# Designing a minibinder against a Paenibacillus 2H phosphoesterase domain

The target was the Swiss Army Knife 2H phosphoesterase domain-containing protein from Paenibacillus, and the binder was a helical miniprotein of 87 residues.

Target sequence: MTWFETKGTITYFETWAIAECPKDIMNYYGHWVYRTHHVKLNKPKFGSHISIIRGEDVDPERKIRFWGKYAHQPLTFAYSNEMGHNAEHYWLPVYSREMERLRTELGLPKDPPFGFHLTLGRIPH

Starting binder: MSIEEKKRELIKLVKLAKEYSVALVKAEGFPEEEVQVIEDVFDEIIETAEDPGQDEEDLRRALKRLLFVVRAVIELIERKRRRKEER

Backbone model:
Amino acid sequence: MTWFETKGTITYFETWAIAECPKDIMNYYGHWVYRTHHVKLNKPKFGSHISIIRGEDVDPERKIRFWGKYAHQPLTFAYSNEMGHNAEHYWLPVYSREMERLRTELGLPKDPPFGFHLTLGRIPH
Amino acid sequence: MSIEEKKRELIKLVKLAKEYSVALVKAEGFPEEEVQVIEDVFDEIIETAEDPGQDEEDLRRALKRLLFVVRAVIELIERKRRRKEER
Repeated sequence: MTWFETKGTITYFETWAIAECPKDIMNYYGHWVYRTHHVKLNKPKFGSHISIIRGEDVDPERKIRFWGKYAHQPLTFAYSNEMGHNAEHYWLPVYSREMERLRTELGLPKDPPFGFHLTLGRIPH
Repeated sequence: MSIEEKKRELIKLVKLAKEYSVALVKAEGFPEEEVQVIEDVFDEIIETAEDPGQDEEDLRRALKRLLFVVRAVIELIERKRRRKEER
């Protein structure tokens, strides 16, 4: 398993926070899925991104201090070239201490449901 | 509107929001430590707007953060009122 380090950009909207990631990562591995698995993925709703906070309930005192605080700032993450997939999606596993910190500042578990991942796309019907 | 005019208007708005929010949380009986945290958050936003290196996008982000903070303060007050009603 090989890990690559890069940066994304933090964006907050409604009850979600994401890291916007370089499109090249999604495009490269999406092409690799096409070549090796013969599946042409539908693109993710939010483009090349990692979900940090996924509409989870956060206490208002934590939101006062932290919600929106790091908007547009760079955030370091590592992703694996060993793609995961199920019946519906392909993804890259992601690790980031900075994403863990964003979650724990809000009183959330450091790991989100289903872990951090960069969605490559949806499998078509 | 010039960026300096936008900064002055944003600072005015943040100061009004701070004054109102602090008055509401004090009236709701929040301890001084929690009121101070809220004041510090608004002051942080003011410092952002006052920074001469800030551009229009920085000011827009500061405005967005202001709106998040105000909404969270309202939520905090509503939660405390619900707890009082449940006693």

The site centred on a short target helix, Pro60 to Phe66, flanked by loops containing Asp57 and Trp67 to Ala71. Tyr12 and His72 lay on nearby strands. The binder faced this surface with its second and third helices.

All structures and outcomes here were computed by a structure prediction model, not measured, and real binding may differ.

## Round 1: V41L and E75W

Given V41L and E75W, the model expected greatly diminished binding. In the starting design, binder Val41 on helix 2 had packed against target Ile64. Glu75 on helix 3 had touched target Pro60 and formed a salt bridge with Lys63, despite the like charge of Asp57 nearby. The variant could not be placed reliably, perhaps because both side chains grew and tryptophan cannot form that bridge.

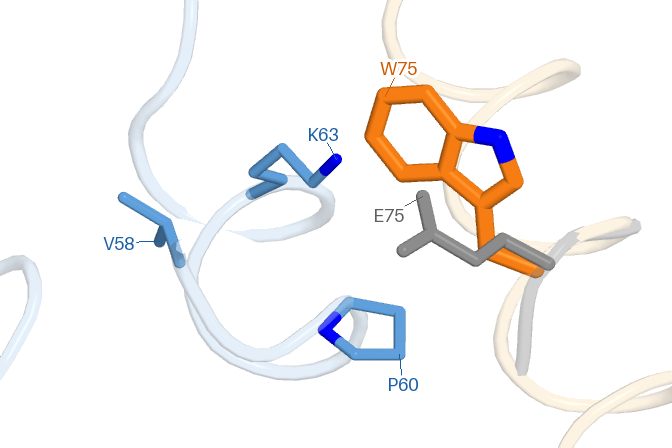
E75W overlaid on the earlier pose near target Val58, Pro60 and Lys63, with the old side chain gray, the new one orange and target residues blue. Here and below, any dashes link polar atoms that lie close in one sampled model; the text follows the consensus of the predictions, so the two can differ.

## Round 2: I38W and R65F

I38W with R65F appeared to impair predicted binding severely, leaving no dependable complex. Binder Ile38 on helix 2 had rested on target Ile64. The binder's Arg65 on helix 3 had lain across target Gly68 and Lys69 and hydrogen-bonded to the backbone of the target's own Arg65. Phenylalanine's side chain cannot donate such a bond, and tryptophan may have crowded Ile64.

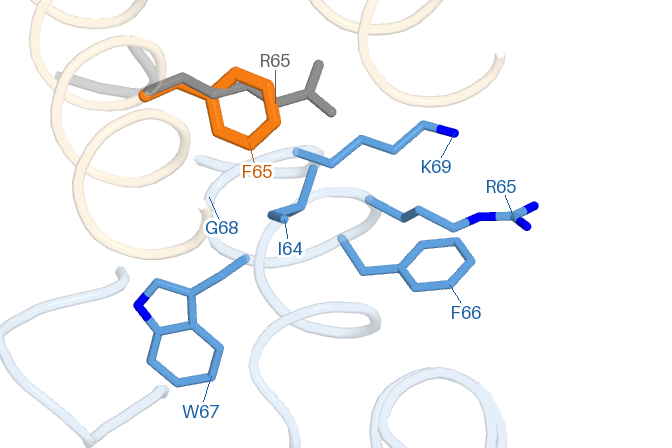
R65F overlaid on the earlier pose, beside target residues Ile64 to Lys69.

## Round 3: E44Q and E75R

According to the structural model, E44Q and E75R sharply decreased binding. Binder Glu44 on helix 2 had only grazed target Lys69, while Glu75 had paired with target Lys63. Removing both acids and putting a positive charge near Lys63 plausibly explained why the model found no convincing arrangement.

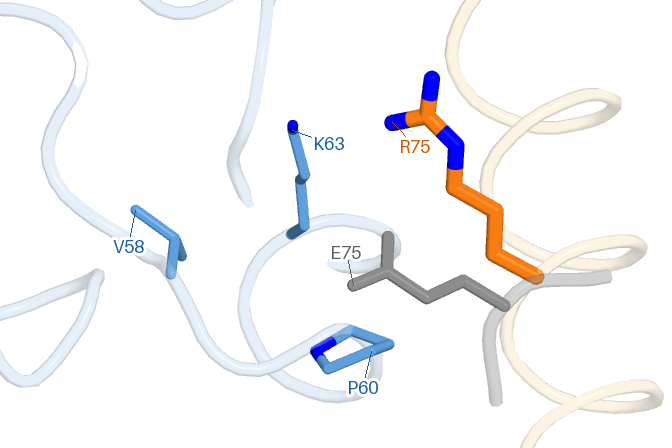
E75R with target Val58, Pro60 and Lys63.

## Round 4: I38R and R79L

With I38R and R79L, expected binding was much weaker, and the binder's position became uncertain. The first mutation put a charge where isoleucine had covered the hydrophobic target Ile64. The second removed an arginine, late in helix 3, that had packed on target Pro60 and formed salt bridges with Asp59 and Glu61.

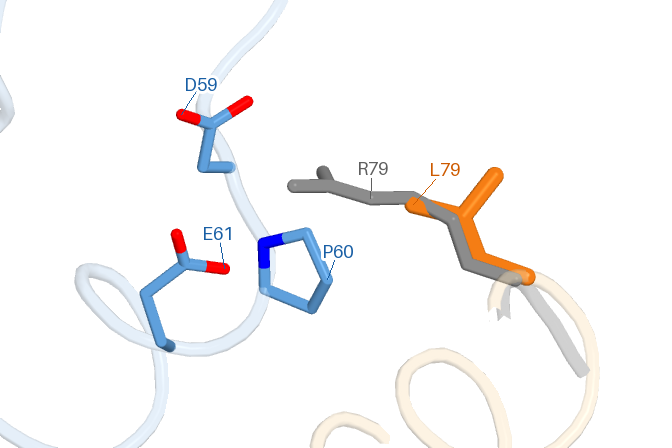
R79L overlaid on the earlier pose, near target Asp59, Pro60 and Glu61.

## Round 5: K64R and R79L

K64R with R79L appeared to impair binding in the prediction. Binder Lys64 on helix 3 had hydrogen-bonded to the backbone of target Tyr12, whereas arginine merely brushed target His72. Leu79 lost the salt bridges and scarcely reached target Asp59 and Pro60. Either polar loss could have mattered.

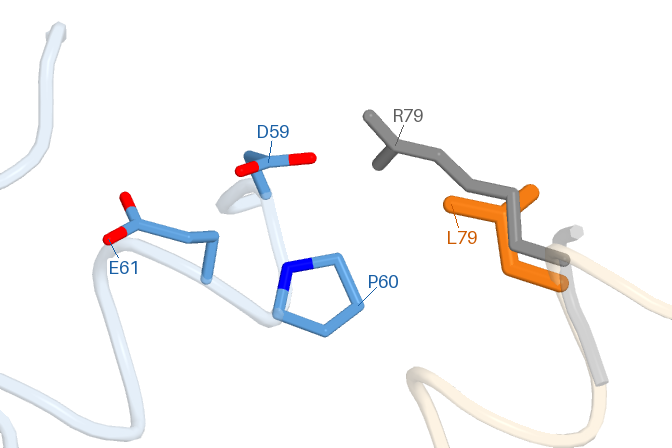
R79L with target Asp59, Pro60 and Glu61.

## Round 6: K64Y and F68L

The model indicated that K64Y and F68L greatly decreased binding, and it offered no trustworthy pose. Binder Phe68 on helix 3 had nestled against target Tyr12, Trp67 and Gly68. Leucine presumably covered this aromatic patch less well, while a rigid tyrosine at 64 may have missed the Tyr12 backbone.

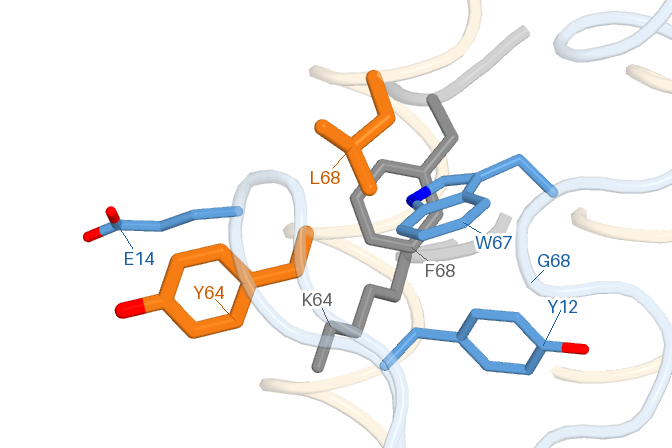
F68L and K64Y with target Tyr12, Glu14, Trp67 and Gly68.

## Round 7: A72F and E75L

Given A72F and E75L, the model expected far poorer binding and could not settle on a complex. Binder Ala72 on helix 3 had sat against target Lys63 and Ile64, probably with little room for a ring. Leucine at 75 also gave up the charge pairing with Lys63.

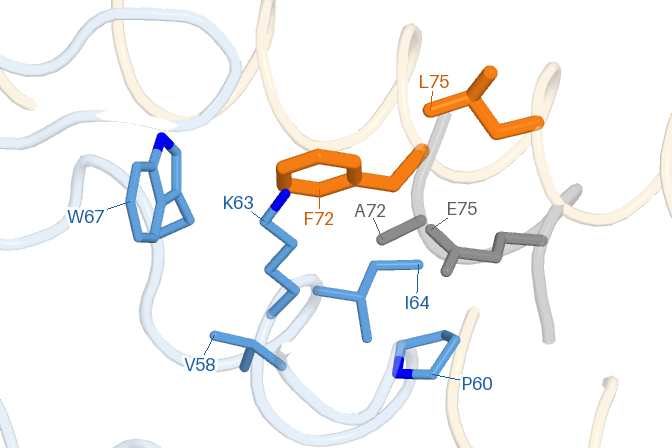
A72F and E75L with target Val58, Pro60, Lys63, Ile64 and Trp67.

## Round 8: R61N and F68M

R61N with F68M appeared to have little effect on predicted binding. On helix 3, binder Arg61 had touched target Ala71 and His72, but asparagine kept only Ala71. Of phenylalanine's partners, Met68 kept only target Trp67, and binder Lys64 lost its bond to Tyr12.

New contacts may have compensated. Binder Glu57 packed on target His72, binder Arg65 bonded to the Trp67 backbone, and binder Ala72 traded Lys63 for Pro60. The starting design remained the best so far.

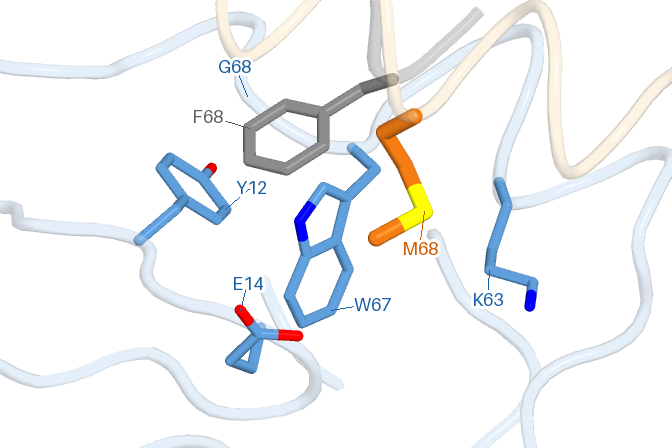
F68M with target Tyr12, Glu14, Lys63, Trp67 and Gly68.

## Round 9: V41F and R61Y

According to the model, V41F and R61Y strongly decreased binding. Rings replaced the compact valine facing target Ile64 and the flexible arginine facing target Ala71 and His72. No reliable placement emerged, so crowding at either spot was only an inference.

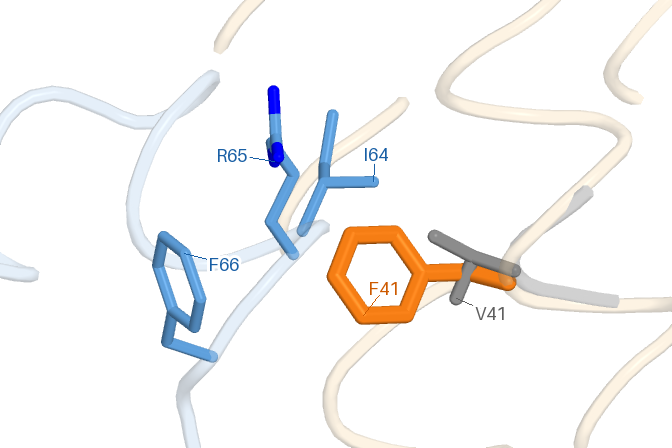
V41F overlaid on the earlier pose, beside target Ile64, Arg65 and Phe66.

## Round 10: A72V and L76E

With A72V and L76E, expected binding fell steeply, and the pose was unresolved. Binder Leu76 on helix 3 had covered target Pro60 and Ile64, a nonpolar surface ill suited to glutamate. Valine at 72 added branching close to the target helix, and it also favors helices less than alanine does.

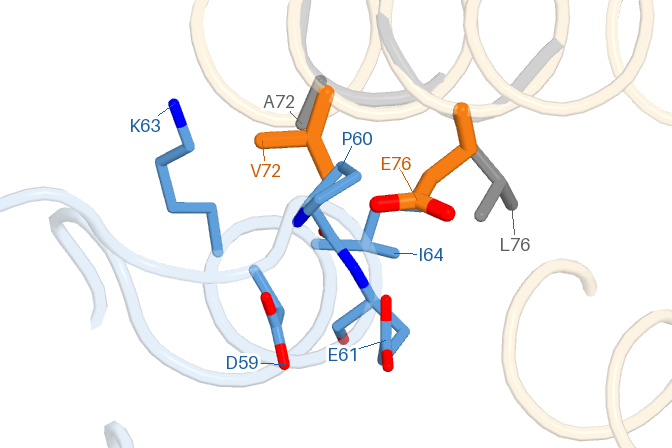
L76E and A72V overlaid on the earlier pose, near target Asp59, Pro60, Glu61, Lys63 and Ile64.

## Round 11: R61F and R65S

R61F with R65S appeared to weaken modelled binding drastically, with no credible docking. Serine at binder position 65 was probably too short to span target Gly68 and Lys69 and reach the backbone beyond. Phenylalanine at 61 again set a ring against target Ala71 and His72.

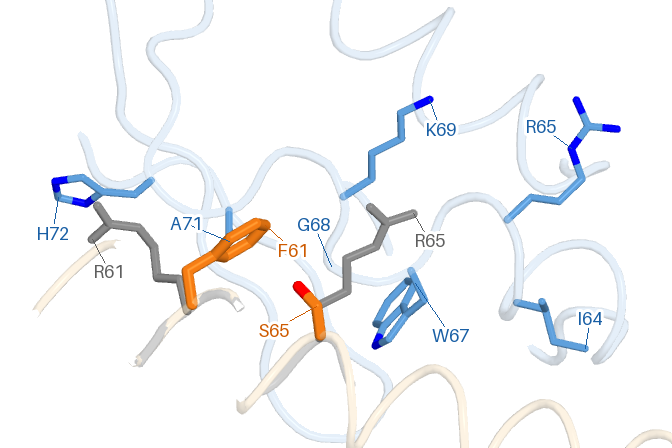
R65S and R61F overlaid on the earlier pose, near target Ile64, Arg65, Trp67 to Lys69, Ala71 and His72.

## Round 12: K64Q and L66T

According to the structural model, K64Q and L66T increased binding. Binder Gln64 kept the hydrogen bond to the target's Tyr12 backbone, now through a neutral amide. Position 66 on helix 3 had no lasting target contact before or after, and binder Leu76 lost its packing on target Ile64. The contacts did not explain the gain. Both mutations were carried forward in the new best design so far.

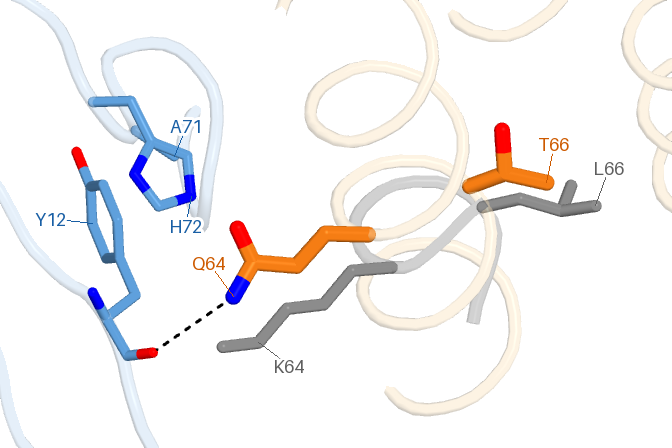
K64Q and L66T with target Tyr12, Ala71 and His72.

## Round 13: V41W and E57G

Given V41W and E57G, the model expected much weaker binding than for the round 12 design and could not position the binder with confidence. Tryptophan may have been too large for the space beside target Ile64. Binder Glu57 had only skimmed target His72, but glycine could have loosened the start of helix 3.

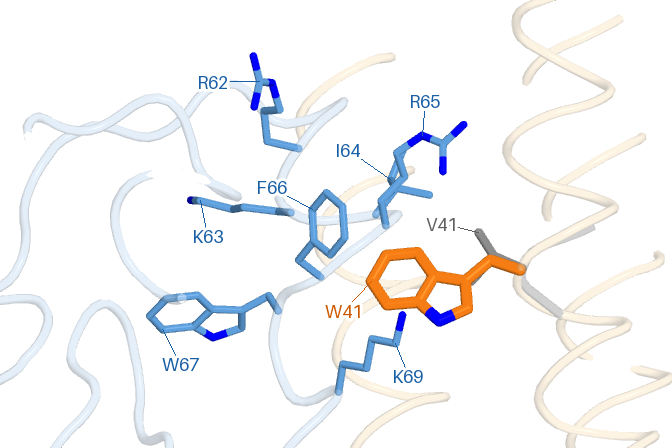
V41W overlaid on the earlier pose, near target Arg62 to Trp67 and Lys69.

## Round 14: E34K and V41A

E34K with V41A appeared to improve predicted binding. On helix 2, binder Glu34 had made no steady contact, whereas lysine packed against target Glu61 and formed a salt bridge with it. Ala41 touched target Ile64 more lightly than valine had.

Binder Arg65 gained hydrogen bonds to the backbone of target Lys63, Ile64 and Trp67, while binder Leu76 lost a contact with Glu61. The new charge pair, a closer fit allowed by alanine, or both may have helped. Both mutations were kept.

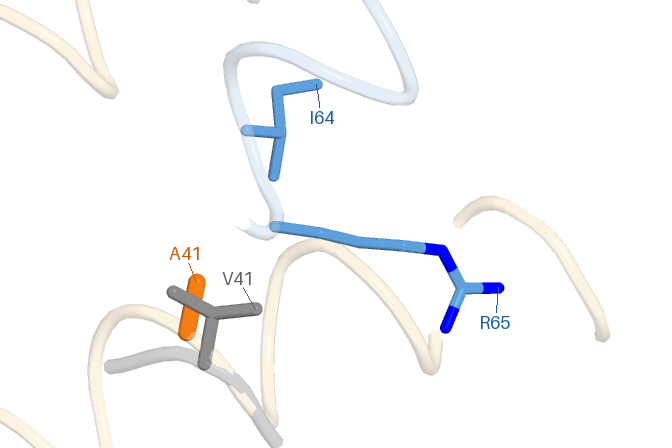
V41A with target Ile64 and Arg65.

## Round 15: A72V and R79Q

By the model's estimate, A72V and R79Q markedly decreased binding, and no well-defined complex formed. In the best design so far, binder Arg79 packed on target Pro60 and paired with Asp57. Neutral glutamine could not replace that salt bridge, and valine again added bulk against target Lys63 and Ile64.

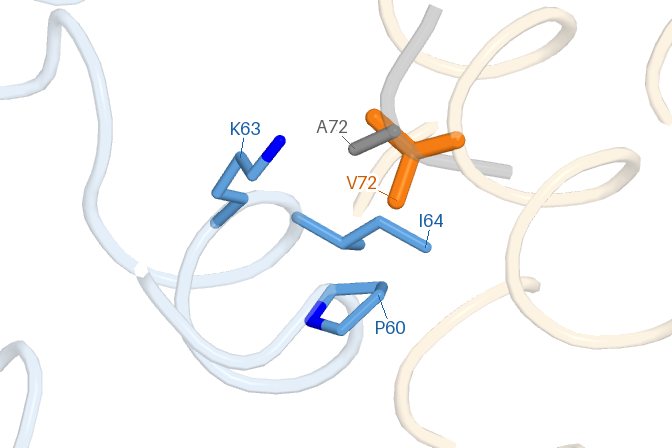
A72V with target Pro60, Lys63 and Ile64.

## Round 16: A41F and R71K

With A41F and R71K, expected binding dropped greatly, and the model lost a clear pose. Binder Arg71 on helix 3 had made only glancing contact with target Glu14, and lysine preserved its charge. The ring facing target Ile64 was the likelier cause, since every enlargement at 41 had accompanied a large loss, though never as a lone mutation.

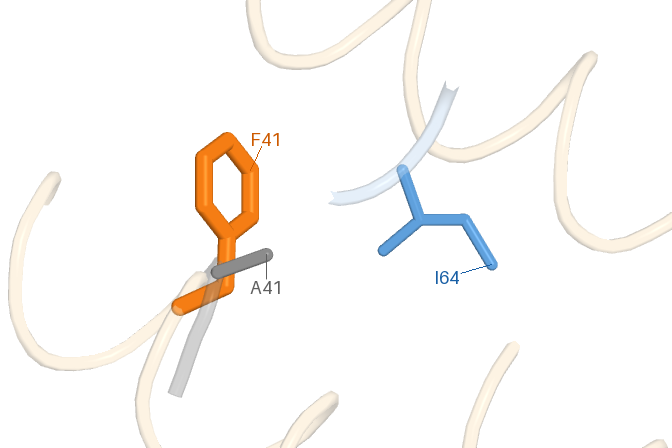
A41F with target Ile64.

## Round 17: E57Q and R61D

E57Q with R61D appeared to improve binding in the model. In the round 14 design, binder Glu57 had lacked a steady partner, and Arg61 had simply packed on target His72. Gln57 and Asp61 each packed on that histidine and hydrogen-bonded to it, and Asp61 also touched target Ala71.

Histidine can both donate and accept hydrogen bonds, which plausibly suited this polar pair. The gain came although binder Arg65 lost the extra backbone bonds from round 14. Both mutations were carried forward.

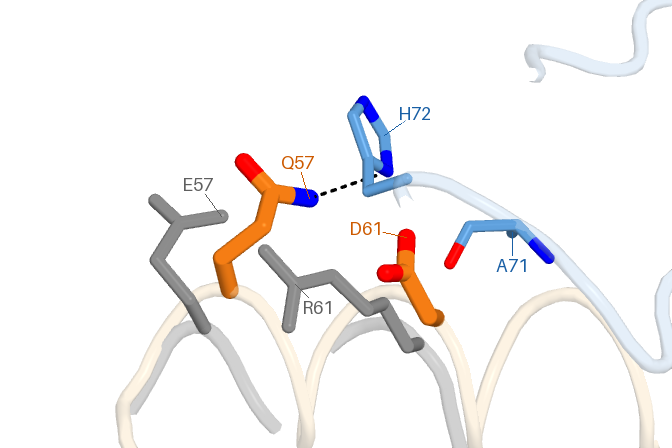
R61D and E57Q with target Ala71 and His72.

## Round 18: R65L and L76M

According to the structural model, R65L and L76M greatly decreased binding. Binder Leu65 packed on target Trp67, giving up arginine's backbone bond and its contacts with Gly68 and Lys69. Met76 touched target Pro60 as leucine had.

Binder Phe68 and Val69 gained packing on target Lys63 and Ile64, respectively. However, binder Glu44 lost a salt bridge with target Lys69, Gln57 lost packing on His72, and Asp61 left Ala71. The contacts pointed toward position 65, without isolating it.

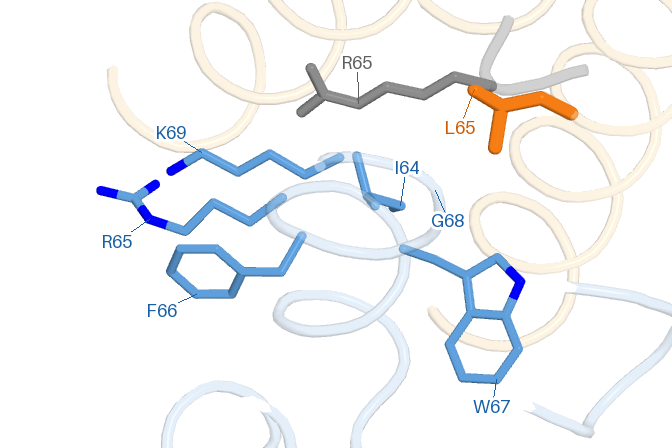
R65L with target residues Ile64 to Lys69.

## The resulting design

The overall best was the round 17 design, carrying E34K, V41A, E57Q, R61D, K64Q and L66T. Its interface was modelled with confidence, and its predicted binding was far better than at the start.

Final binder: MSIEEKKRELIKLVKLAKEYSVALVKAEGFPEEKVQVIEDAFDEIIETAEDPGQDEQDLRDALQRTLFVVRAVIELIERKRRRKEER

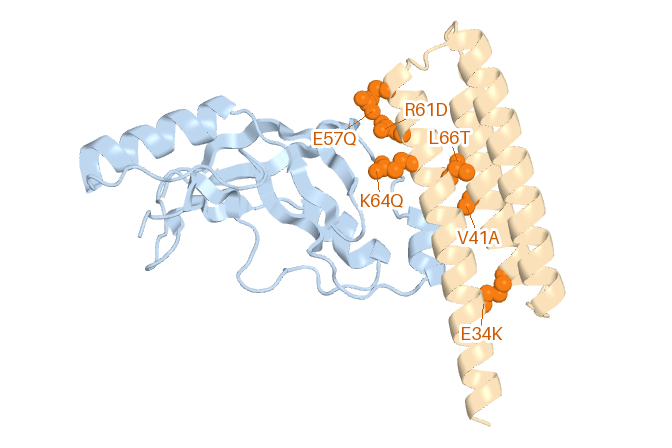
The whole final complex, with the target pale blue, the binder pale orange and side chains that differ from the start as orange spheres.

## What this target wants from a binder

Because mutations came in pairs, preferences at single positions remained inferences. The predictions favored a compact nonpolar centre, with binder Ile38, Ala41, Ala72 and Val73 around target Ile64, and Leu76 on target Pro60. Binder Phe68 covered target Tyr12, Trp67 and Gly68, although a variant with methionine there fared about as well.

Around that centre, they favored complementary charges: binder Lys34 with target Glu61, Glu44 with Lys69, Arg71 with Glu14, Glu75 with Lys63, and Arg79 with Asp57. They also favored hydrogen bonds from binder Gln57 and Asp61 to target His72, from Gln64 to the Tyr12 backbone, and from binder Arg65 to the backbone of target Arg65.

The predictions argued against extra bulk at binder positions 38, 41 and 72, aromatic rings at 61, and charges at 38 or 76. Every variant that replaced binder Arg65, Glu75 or Arg79 was also predicted to bind less well.